Student: The target is a polyketide cyclase from Paracoccus, or possibly one domain of it: MSPEARLVRDFWQAMNANDWAGVAERYLAHDFTGLWPQSAEIIDGRDQFVAVNGAFPGQGGWQFEVITLLSEGEQVVSDTRVTQLDLQIVARVITFHRIRNGLIAQQTEFWPDPYPVPEWRSGLLATDPQAARF

The starting design is a 63-residue minibinder: MTKEEVLERAEAILKERFEGNSERFERAKRLVEYILENFDLSPEILYIVLERWVRNLAYQQRR

The two are predicted to dock like this:
Amino acid sequence: MSPEARLVRDFWQAMNANDWAGVAERYLAHDFTGLWPQSAEIIDGRDQFVAVNGAFPGQGGWQFEVITLLSEGEQVVSDTRVTQLDLQIVARVITFHRIRNGLIAQQTEFWPDPYPVPEWRSGLLATDPQAARF
Amino acid sequence: MTKEEVLERAEAILKERFEGNSERFERAKRLVEYILENFDLSPEILYIVLERWVRNLAYQQRR
Repeated sequence: MSPEARLVRDFWQAMNANDWAGVAERYLAHDFTGLWPQSAEIIDGRDQFVAVNGAFPGQGGWQFEVITLLSEGEQVVSDTRVTQLDLQIVARVITFHRIRNGLIAQQTEFWPDPYPVPEWRSGLLATDPQAARF
Repeated sequence: MTKEEVLERAEAILKERFEGNSERFERAKRLVEYILENFDLSPEILYIVLERWVRNLAYQQRR
């Protein structure tokens, strides 16, 4: 396993503590950028990484399991199972990581398409866009 | 293997899984195309990740 792939594996393992500030300090470059092309959102720096991850409901219950991890040079691609079972969330995220000087300098992430509430339970449960709808 | 071959194989999976739902098919295809155009990785690596990702798109609805 390359040093770059090992760094990304350890990053995802550390995310399981749901300590976003600790993860950012240990694994992200000072000039880190995150990109979510599906919503055209940019995460500019460590502080925004911490803020956006900390805004999700269900803190302490987010789990991350790397399914596929591939590296080529300074690039790593991860396919990670993301769950929050109290909120009934199971998703996969594809993340392209660029490594620089032993830190993650950039992440571009692709989430699964969101799905509408099925007709048979429409209106039965409250919805909250901040509950990690994808 | 070329990026064109990767797109063709990913598209075949998308067509099978989203049969009859052209909106979901086209949206997923645009994301595959974006990934192929914006990351300078070998086509073999891109195919492995994309093939698994496109197969998982349909399963996200089932929980």

How does it sit?

Tutor: All structures and binding effects here are computer predictions, not measurements. The binder lays its second and third helices, and the loop between them, across the target's strands. Binder Y34, I35, F39, L41 and L46 gather around target F96 and F110, while binder I45, I48, V49 and W53 cover target L70, V77 and I94. Binder R27 forms a salt bridge with target D113, and binder S42 and R52 hydrogen-bond to target E72 and T68, respectively.

Student: Taking this as the current lead, what does R24A+F39L do to the binder?

Tutor: Predicted binding is much weaker. R24, in helix 2, only grazes target D113, and alanine makes no lasting contact. In the loop, leucine keeps target F96 but loses T108 and F110. Either substitution could be responsible, and new contacts from binder W53 and Q61 do not compensate.

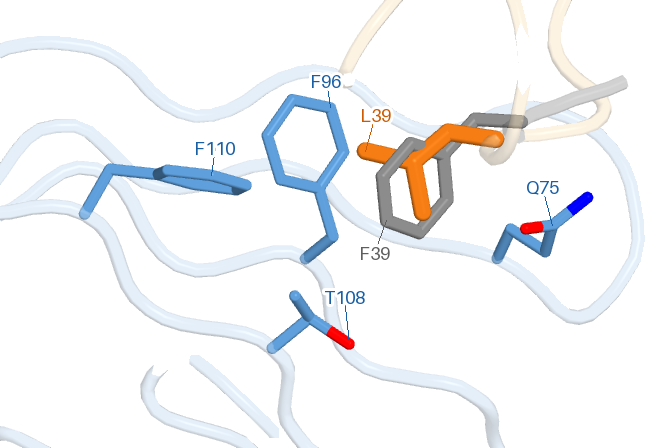
F39L beside target Q75, F96, T108 and F110, with the old side chain gray, the new one orange and target residues blue. Here and below, any dashes link polar atoms that lie close in one sampled model; the text follows the consensus of the predictions, so the two can differ.

Student: And R24Q+R63K?

Tutor: It ranks about level with the current lead. Both arginines only brush the target, and their replacements have no stable partner, so there seems little to lose.

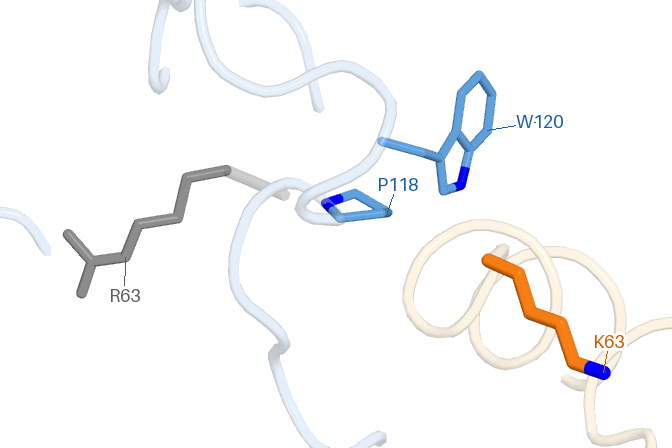
R63K with target P118 and W120, the old binder overlaid on the new pose.

Student: What about D40E+V49P?

Tutor: Predicted affinity is essentially unchanged. Loop position 40 loses its backbone hydrogen bond to target Q75, while binder R24 gains a salt bridge to target D113. Proline usually strains a helix, but here it keeps valine's packing against target V77 and I94.

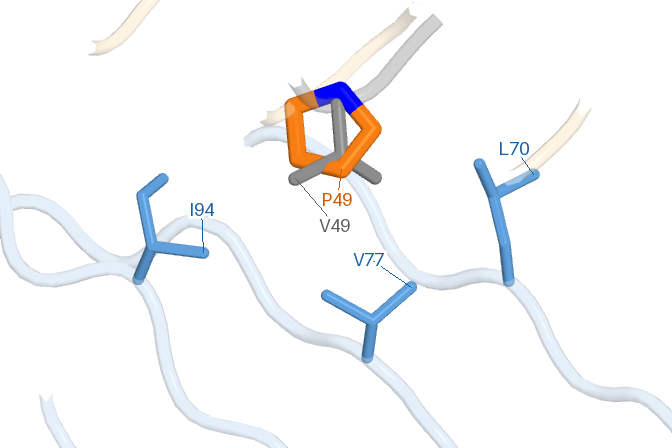
V49P with target L70, V77 and I94.

Student: How does S42W+R63Q fare?

Tutor: It is inferior by the score. Tryptophan retains the hydrogen bonds to target E72 and packs against it, but binder I45 loses that residue. Since R63 has only faint contacts to give up, I suspect crowding in the loop.

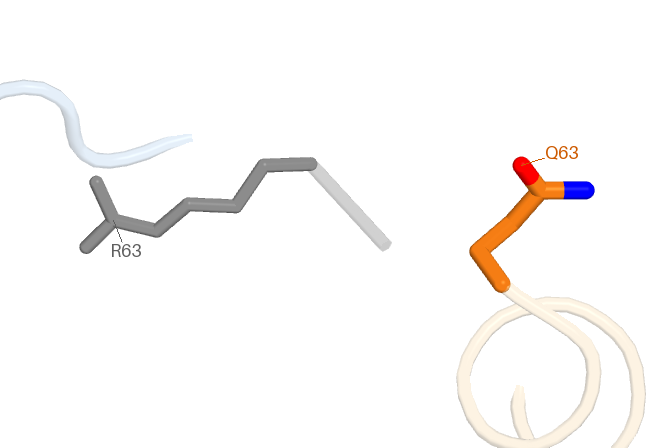
R63Q, the old binder overlaid on the new pose, with no target residue close enough to draw.

Student: And F39Y+R63E?

Tutor: This mutant is a poorer predicted binder. Tyrosine keeps target F96 and F110 and hydrogen-bonds to T108, while E63 finds no partner. However, binder Y34 loses target P37, and binder S42 loses a hydrogen bond to target E72. Accommodating the hydroxyl may disturb its neighbors.

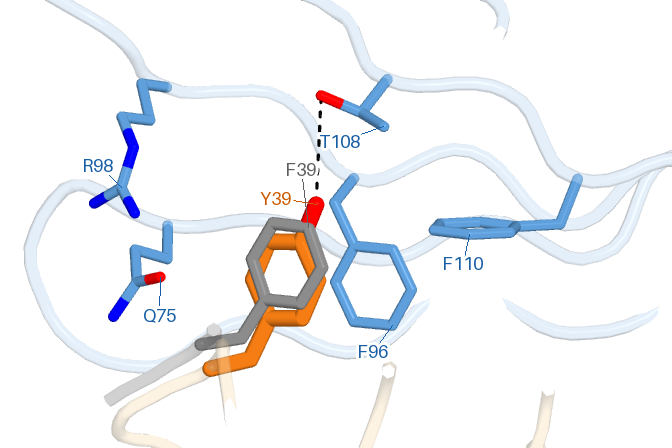
F39Y among target Q75, F96, R98, T108 and F110.

Student: What happens with S42F+R63K?

Tutor: It ranks far worse. The binder cannot be placed reliably, so there are no new contacts to interpret. R63K appears in an earlier neutral pair, which points to S42F. Both mutants with a large ring at 42 suffer, suggesting that the spot beside target E72 suits a small polar residue.

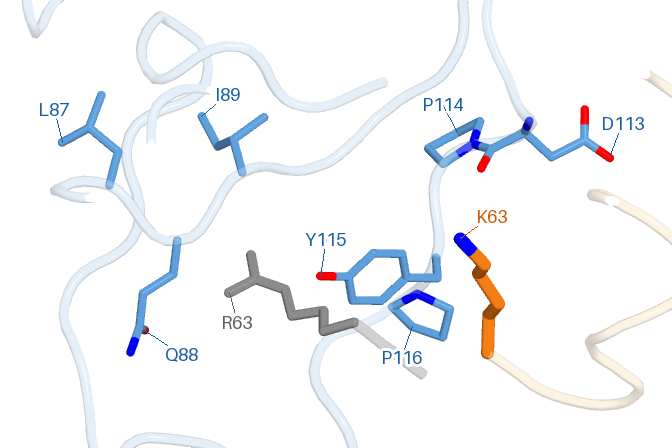
R63K, the mutant overlaid on the earlier pose, with target L87, Q88, I89 and D113 through P116.

Student: And F39E alone?

Tutor: Predicted affinity is higher, making this the current lead. Glutamate keeps only target F96, but the neighbors adjust: binder L41 reaches target V77, binder R52 packs against target T68, and binder D40 exchanges its backbone hydrogen bond to target Q75 for a side-chain one. Nearby target R98 may also favor a negative charge. Leucine sheds the same contacts as glutamate, so their loss alone does not explain the R24A+F39L result.

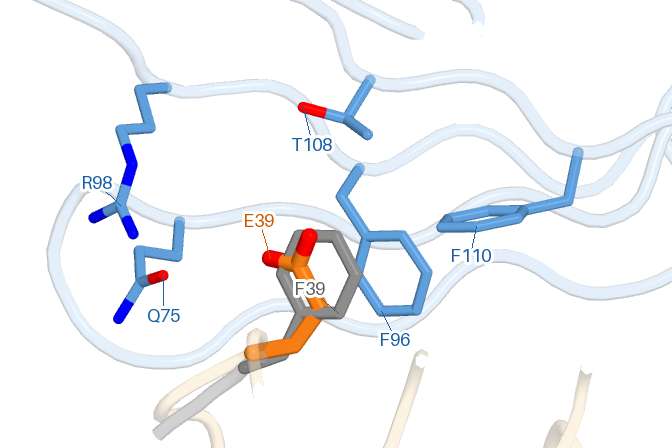
F39E with target Q75, F96, R98, T108 and F110.

Student: What does R27H+L41F do on that background?

Tutor: It is a better predicted binder, and both substitutions join the current lead. In helix 2, histidine trades the salt bridge with target D113 for a hydrogen bond to Q38 and packing against D113, P114 and F134. In the loop, phenylalanine keeps leucine's partners and adds target S71 and V76. Binder W53 also gains a hydrogen bond to the backbone of target R92. Both rings plausibly cover more surface, but their contributions cannot be separated.

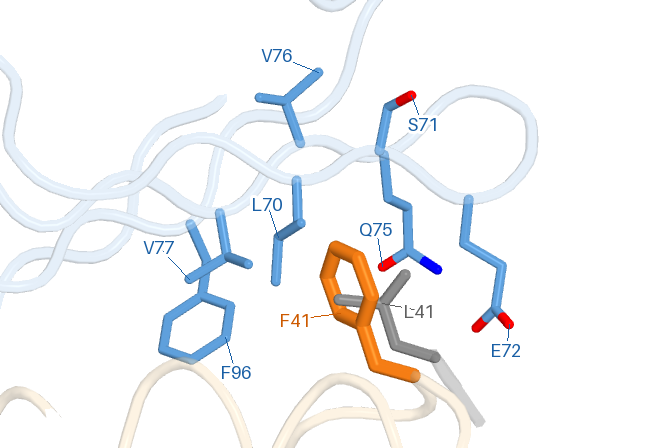
L41F against target L70, S71, E72, Q75, V76, V77 and F96.

Student: How about Y59W+R63V?

Tutor: The ranking hardly moves. Tryptophan reaches target D113, where tyrosine has no lasting contact, while position 63 lets go of target I89. These tail contacts may be minor, or may cancel.

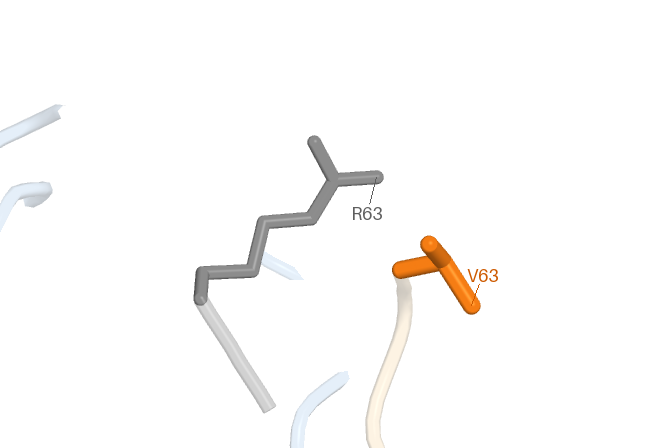
R63V, the old binder overlaid on the new pose, with no target residue within drawing range.

Student: And I45Y+W53F?

Tutor: It is far inferior by the score, and no trustworthy pose emerges. In the current lead's third helix, I45 rests on target L70 and E72, while W53 spans target D79, R92, I94 and P112. Phenylalanine is smaller and lacks tryptophan's hydrogen-bonding ring NH, and tyrosine may be too bulky at 45. Either could undo the fit.

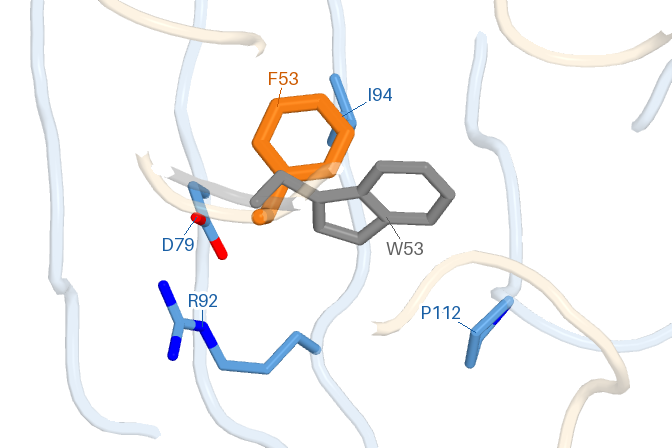
W53F, the mutant overlaid on the earlier pose, with target D79, R92, I94 and P112.

Student: What does R62P do?

Tutor: Predicted binding stays about the same. This tail arginine has no regular partner, and proline only skims target D113. Binder L31 picks up target P112, without evident benefit.

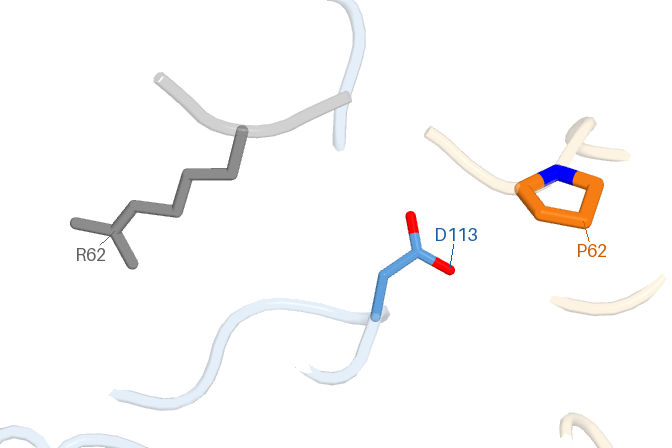
R62P near target D113, the old binder overlaid on the new pose.

Student: And I45V+R62M?

Tutor: It is comparable by the score. Valine preserves isoleucine's packing on target L70 and E72, so a smaller branched side chain seems sufficient. Position 62 remains unengaged.

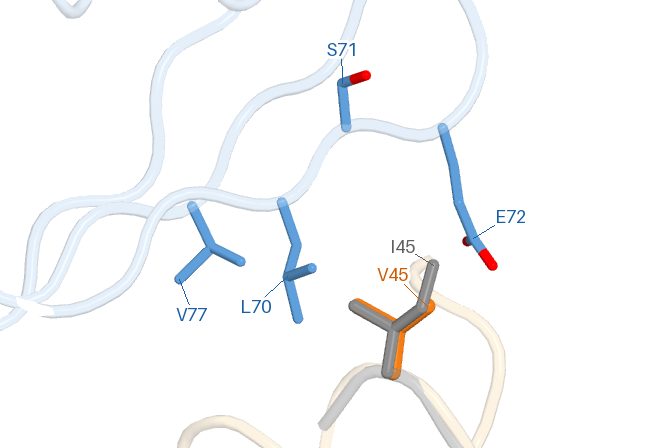
I45V with target L70, S71, E72 and V77.

Student: What about R62Q?

Tutor: Predicted affinity is about the same. Neither arginine nor glutamine holds on to the target, consistent with a position outside the interface.

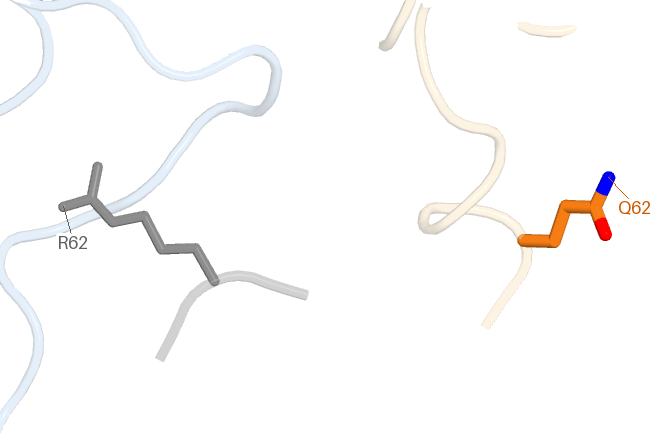
R62Q, the old binder overlaid on the new pose, with no target residue near enough to show.

Student: How does R52F fare?

Tutor: Predicted affinity is much lower, and this substitution is solely responsible. Arginine reaches from helix 3 to hydrogen-bond with target T68, whereas phenylalanine only grazes target T68, D79 and R92. A rigid, nonpolar ring probably suits this polar patch poorly. Helix 2 also loses contacts: binder H27 with target Q38 and F134, and binder L31 with target F110.

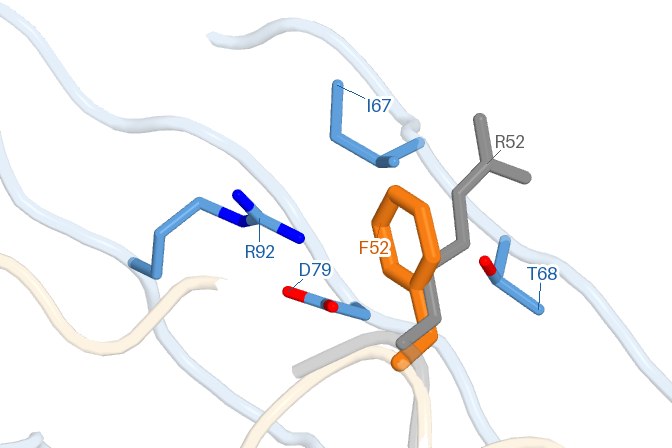
R52F with target I67, T68, D79 and R92.

Student: And E39V+Q61R?

Tutor: It ranks about even, so the current lead keeps E39. Valine touches target F96 just as glutamate does. Position 61 gains a backbone hydrogen bond to target V90, while binder W53 loses target D79. A negative charge at 39 thus looks dispensable, unless Q61R masks its loss.

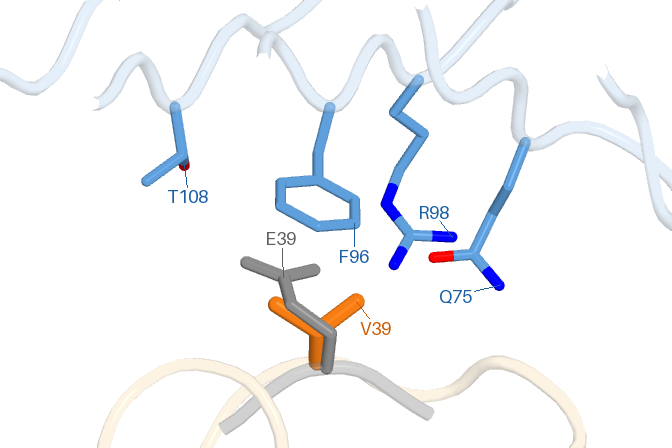
E39V with target Q75, F96, R98 and T108.

Student: What happens with A28L+N56G?

Tutor: Predicted binding is stronger, and this becomes the current lead. Leucine extends from helix 2 to target P112, which alanine does not engage. At the end of helix 3, asparagine's faint contact with target R92 gives way to a hydrogen bond from glycine's backbone. Added hydrophobic packing and a closer backbone approach could both help.

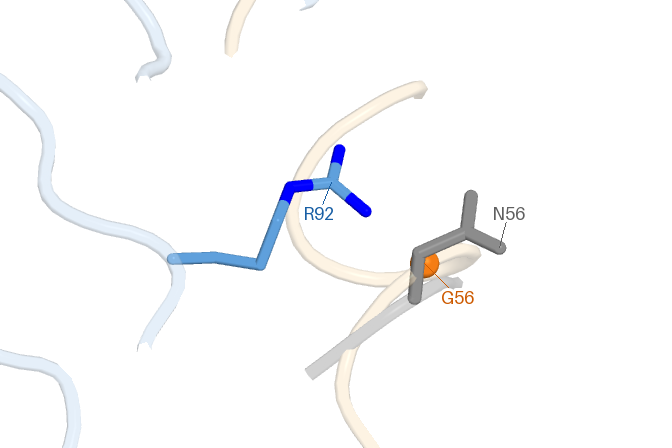
N56G beside target R92.

Student: And L31V+V32A?

Tutor: Predicted affinity barely changes, so neither is kept. In helix 2, V31 retains target F110 and adds F134, while position 32 has no lasting target contact either way. Binder V49 loses target T68, perhaps offsetting small gains elsewhere.

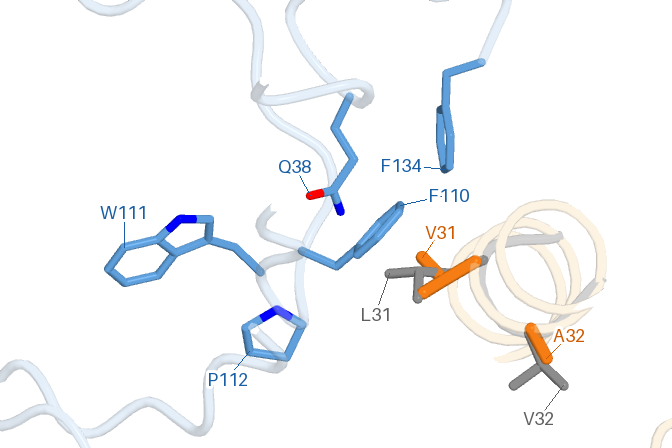
L31V+V32A with target Q38, F110, W111, P112 and F134.

Student: Which design is best overall?

Tutor: The one carrying R27H+A28L+F39E+L41F+N56G. It ranks far better than the start, and its interface is predicted with confidence. Its sequence is: MTKEEVLERAEAILKERFEGNSERFEHLKRLVEYILENEDFSPEILYIVLERWVRGLAYQQRR

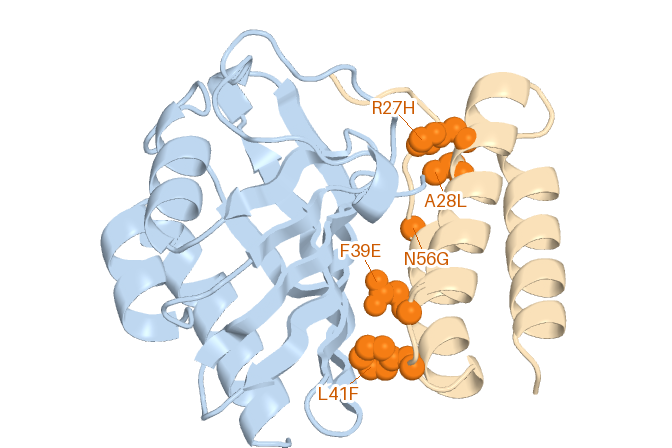
The whole final complex, target pale blue and binder pale orange, with side chains that differ from the start as orange spheres.

Student: So what does this target want from a binder?

Tutor: The predictions favor hydrophobic coverage of its strands: binder L31, Y34, I35 and L46 around target F96 and F110, phenylalanine at 41 by target V77 and F96, and compact side chains at 45, 48 and 49 over target L70 and V77. Helix 3 appears to want arginine at 52 against target T68 and tryptophan at 53 across target R92, I94 and P112.

At the edges, they favor H27 against target Q38 and F134, L28 on target P112, and G56 by target R92, though each arrives with a second substitution. In the loop, they favor a small polar residue at 42 beside target E72, and glutamate or perhaps valine at 39.

They argue against phenylalanine at 52 and, less certainly because these come from double mutants, against large rings at 42 or 45, phenylalanine at 53, and leucine or tyrosine at 39. The tail substitutions offer no clear predicted gain.